# Minibinder design against ribosome-binding factor A

The target was ribosome-binding factor A from Bryobacteraceae.

Target sequence: MDPLRTRRVAEKMREELSELIRYESDDPRIHQVEVTEVVVSPDMRQADVLVVLPQKAEERVLALAGLESAKGYLRHQLMQRLELFRMPELRFKSNVGSAQSAPIERLLRRVRRGRPKADPGPLPE

Starting binder: SPPYRNPPDELLFNSPSVEEAERRFARFLDTLAENLGGRDDPEYQRAAAALRREMREAIRDYRAAQ

All structures and binding outcomes here were predicted, not measured.

## 1. Y4F

Binder loop residue Y4 had no lasting contact with the target. With Y4F, predicted binding was about unchanged from the reference, initially the starting design. F4 made no lasting contact either, so the hydroxyl seemed unimportant in this pose. The swap was not kept.

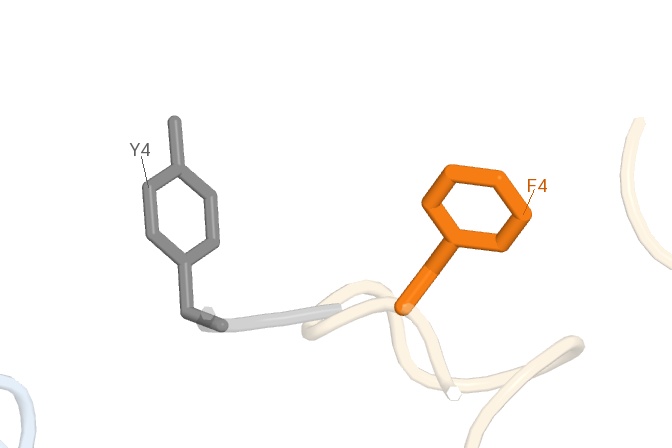
Y4F with the old binder overlaid on the new pose, the old side chain gray and the new orange; target residues, blue in close-ups, are too distant to appear. Here and below, any dashes link polar atoms that lie close in one sampled model; some don't hold up in repeat predictions, and the text doesn't count them.

## 2. L36F

L36, in the loop after binder helix 2, rested against target R60. With L36F in place, the binder was predicted to far outbind the reference. The pose shifted: F36 met target A57, R60 and V61, and binder F28 traded target E68 for V61. The ring probably covered more of this helix's nonpolar surface than leucine could. This mutant became the reference.

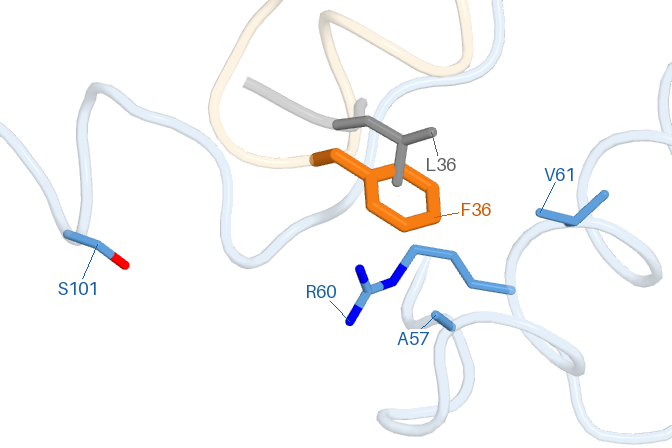
L36F beside target A57, R60 and V61.

## 3. P3L/R5D/L32F

Binder P3 touched target P28, R5 grazed target R29, and L32 in helix 2 lay against target V61 and L64. The predicted result was a large loss, with no reliable placement on the target. F32 may have crowded the interface, but the three swaps could not be judged separately.

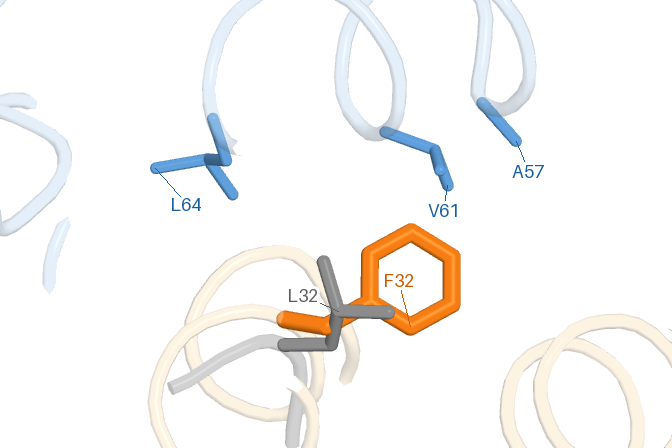
L32F overlaid on the earlier pose, near target A57, V61 and L64.

## 4. E10K

E10, in binder helix 1, formed a salt bridge with target R29 and a hydrogen bond with target S69. For E10K, the model expected binding to fall sharply. K10 touched S69 but made neither bond, and the contacts of binder Y4 and F28 rearranged. A positive charge was probably a poor replacement for the arginine's acidic partner.

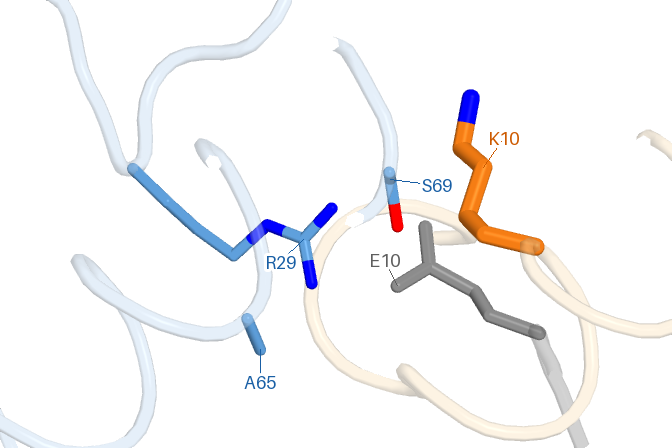
E10K near target R29, A65 and S69.

## 5. E10W

This mutant replaced the same glutamate, partner to target R29 and S69, with tryptophan. Its predicted affinity was much lower. W10 leaned on target E68 and S69, but those contacts apparently could not make up for the lost polar bonds.

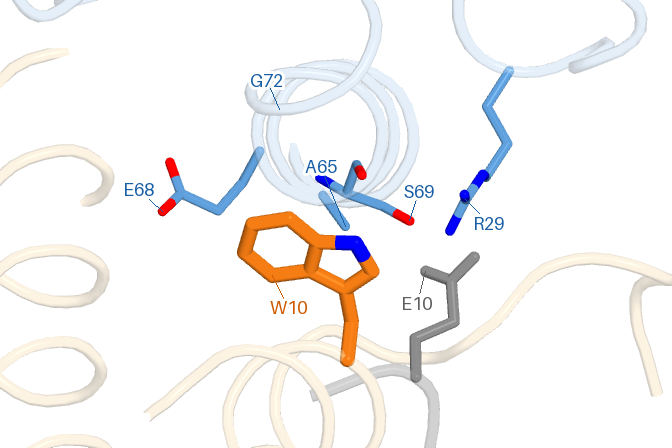
E10W near target R29, E68 and S69.

## 6. F36W

Binder F36 covered target A57, R60 and V61. F36W greatly weakened predicted binding relative to the reference. The model could not settle on a complex, perhaps because the double ring was too large for the site.

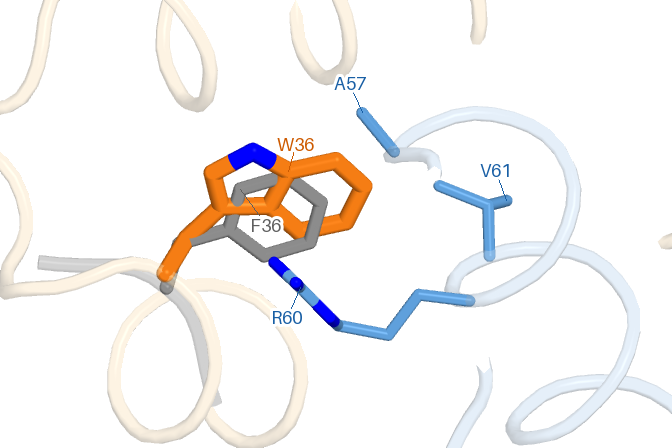
F36W overlaid on the earlier pose, by target A57, R60 and V61.

## 7. Y4V/N35S/F36L

In the reference, binder Y4 now touched target P28 and R29, while F36 covered target A57, R60 and V61. N35, in helix 2, contacted target L53, L64 and S94 and hydrogen-bonded to the backbone of target F92 and S94.

With all three swaps, the binder was predicted to underperform badly, and its placement was uncertain. F36L undid the earlier gain and serine may have been too short to reach the strand, though their shares of the loss were unknown.

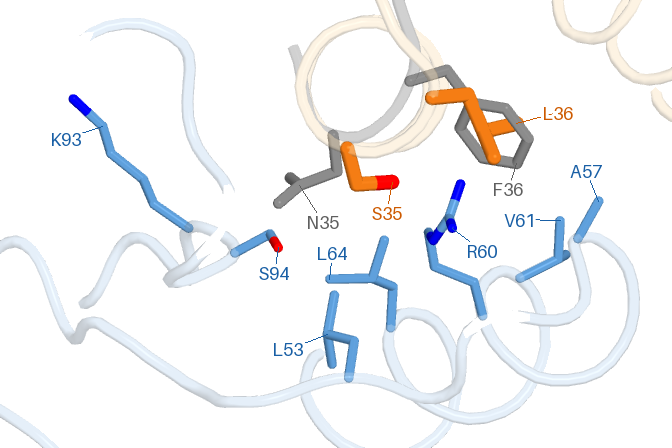
N35S and F36L overlaid on the earlier pose, near target R60, V61, L64 and S94.

## 8. F28L

F28, in binder helix 2, spanned target V61, L64 and A65. The modelled result for F28L was a loss relative to the reference. L28 retained only A65, suggesting that leucine was too small to cover the patch.

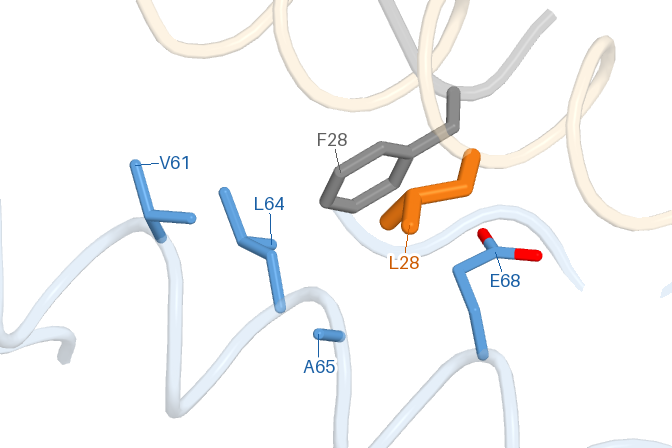
F28L facing target V61, L64 and A65.

## 9. F36Y

This swap added a hydroxyl to the binder ring lying over target A57, R60 and V61. The model expected binding to drop steeply and found no dependable pose. The hydroxyl may have lacked room or a polar partner.

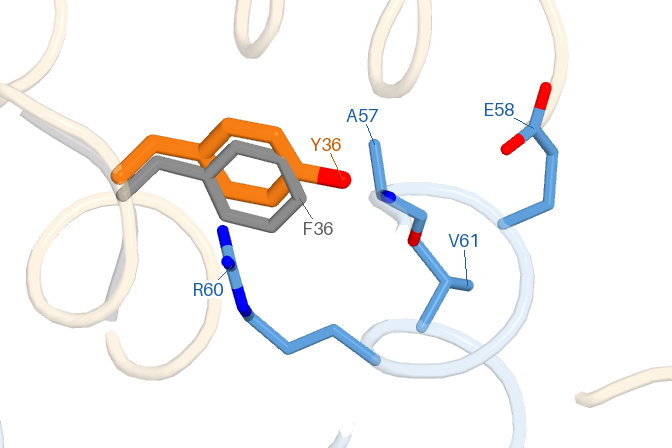
F36Y overlaid on the earlier pose, near target A57, R60 and V61.

## 10. Y4F

Y4F was tried again, this time with F36 present and binder Y4 against target P28 and R29. It was predicted to enhance affinity. F4 only brushed R29, so the contacts did not explain the gain. The mutant, carrying Y4F/L36F, became the reference.

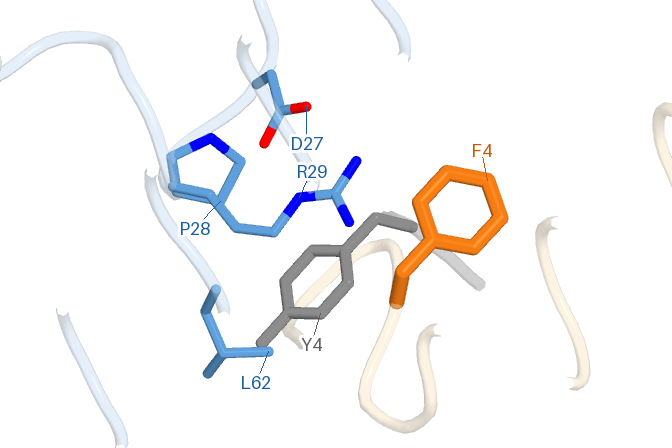
Y4F near target P28 and R29.

## 11. E10W

In the new reference, binder E10 still bonded to target R29 and S69. E10W left predicted binding much weaker. W10 merely touched S69, again pointing to a need for the carboxylate.

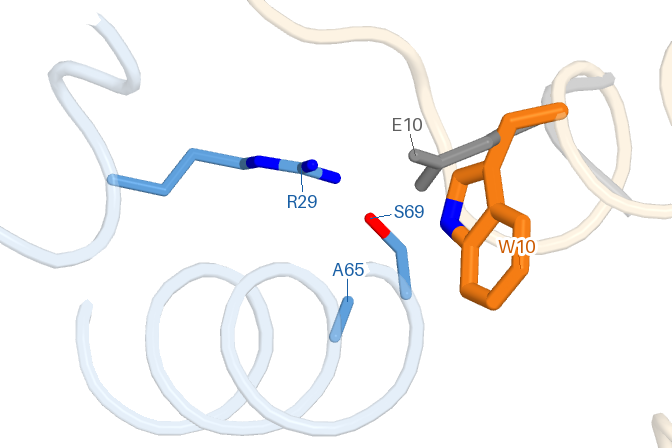
E10W near target R29 and S69, with the old binder overlaid on the new pose.

## 12. E34P

E34, in binder helix 2, formed a salt bridge with target R91. With E34P in place, the binder was predicted to fall far short of the reference. P34 had no lasting target contact, and the pose moved. Besides removing the charge, proline probably distorted the helix just ahead of binder N35 and F36.

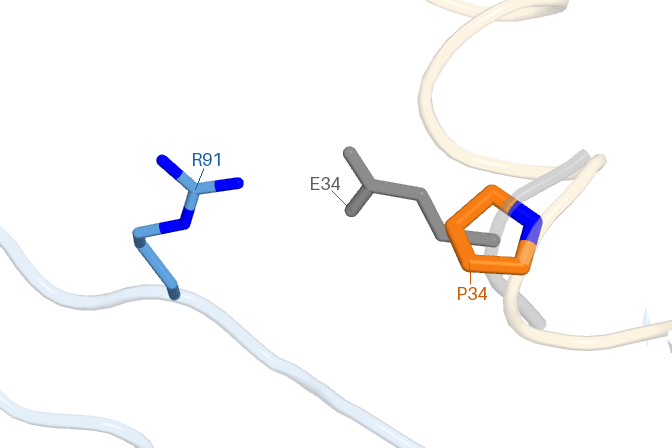
E34P beside target R91.

## 13. F4Y/P7F/E43G

Binder F4 grazed target R29, P7 in helix 1 touched target A65, and E43 in helix 3 touched target A57. The predicted result was a gain over the reference.

In a shifted pose, Y4 lay across target E58, V61 and L62, F7 reached target A65 and E68, and G43 had no lasting contact. Binder F28, L32 and N35 lost touch with target V61, L64 and L53, respectively. Wider aromatic coverage of the target helix may have outweighed those losses, although no swap could be credited alone. This became the reference, with F36 retained.

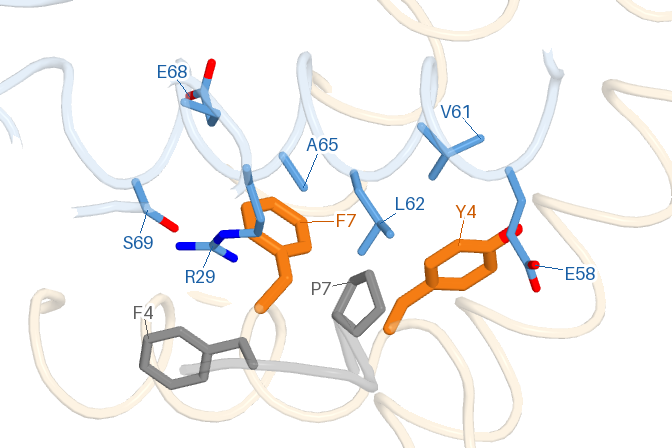
P7F and F4Y along target E58, V61, L62, A65 and E68.

## 14. P3R/F7H/N35F

Binder P3 touched target E58, F7 covered target A65 and E68, and N35 met target L64 while hydrogen-bonding to the backbone of target S94. The model expected binding to fall sharply and could not place the mutant with confidence. Phenylalanine could not supply that hydrogen bond and histidine was more polar than F7, but neither effect was isolated.

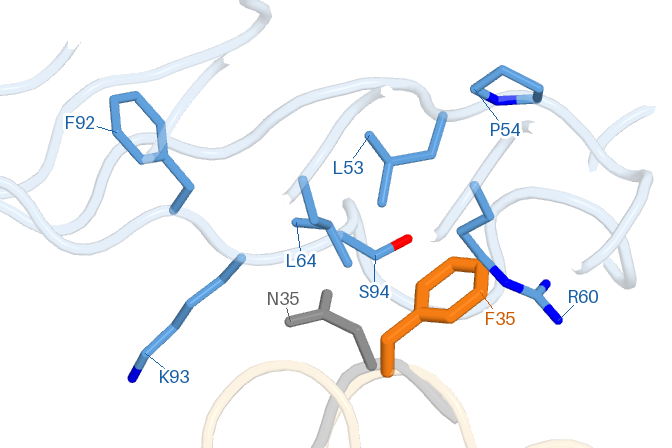
N35F overlaid on the earlier pose, near target L64, F92 and S94.

## 15. F7W

This swap enlarged the binder ring resting on target A65 and E68. F7W was predicted to lower affinity greatly. The pose changed and W7 kept only A65, suggesting that the bulkier ring could not sit as phenylalanine had.

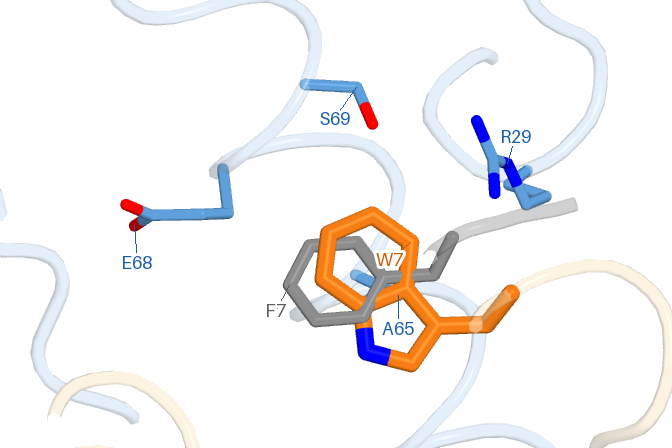
F7W near target A65 and E68.

## 16. F28R/E34R/L51Y

Binder F28 lay on target L64, A65 and E68. E34 now only skimmed target R91, as L51 in helix 3 did target V61. Predicted binding was far weaker than the reference's, and no convincing complex emerged. Arginines on a largely nonpolar patch and near target R91 were plausible causes, though neither was tested alone.

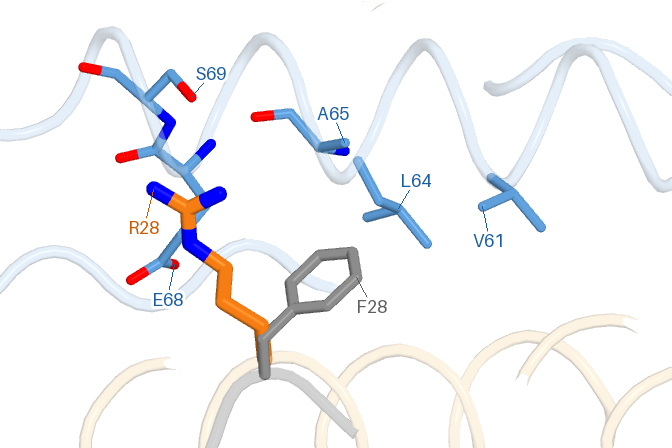
F28R overlaid on the earlier pose, facing target L64, A65 and E68.

## 17. F28L

F28L was repeated with binder F28 now covering target L64, A65 and E68. The mutant was predicted to do far worse than the reference, and its pose was unresolved. As before, leucine probably covered too little of the target helix.

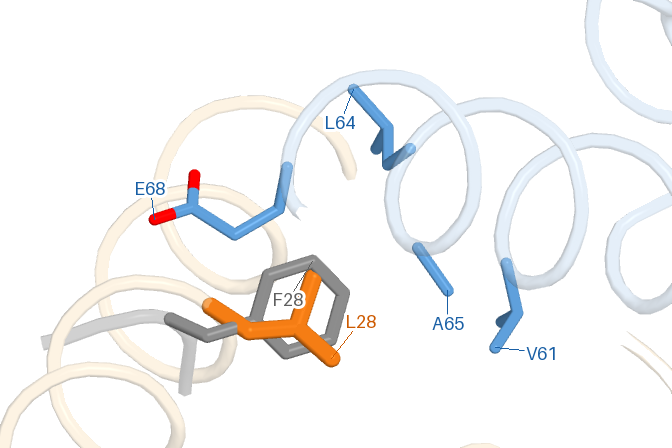
F28L overlaid on the earlier pose, near target L64, A65 and E68.

## Final design and what the target favors

The best design was mutant 13, carrying P7F/L36F/E43G relative to the start, with Y4 restored. Its interface was modelled with confidence, and its predicted binding was far better than the starting design's.

Final binder: SPPYRNFPDELLFNSPSVEEAERRFARFLDTLAENFGGRDDPGYQRAAAALRREMREAIRDYRAAQ

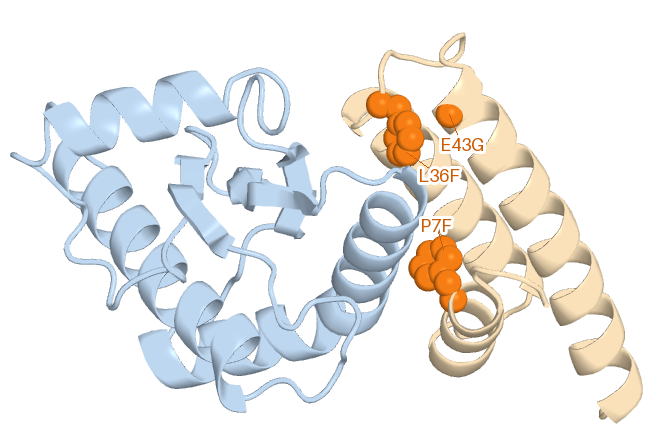
The final complex, with the target pale blue, the binder pale orange and side chains that differ from the start as orange spheres.

The predictions favored aromatic coverage of the target helix running from A57 to S69. Binder F36 covered A57, R60 and V61, F28 covered L64, A65 and E68, and F7 covered A65 and E68. Binder P3, Y4 and L32 added contacts around target E58, V61 and L62, with the preference for tyrosine or phenylalanine at position 4 apparently depending on context.

Polar anchors flanked this surface. The predictions favored glutamate at binder position 10, pairing with target R29 and S69. Binder N35 hydrogen-bonded to the backbone of target S94 and looked worth keeping, although it was never changed alone.

Fit appeared to matter more than bulk. The predictions disfavored leucine at binder positions 28 and 36, tryptophan at 7 and 36, tyrosine at 36, lysine or tryptophan at 10, and proline in the helix at 34.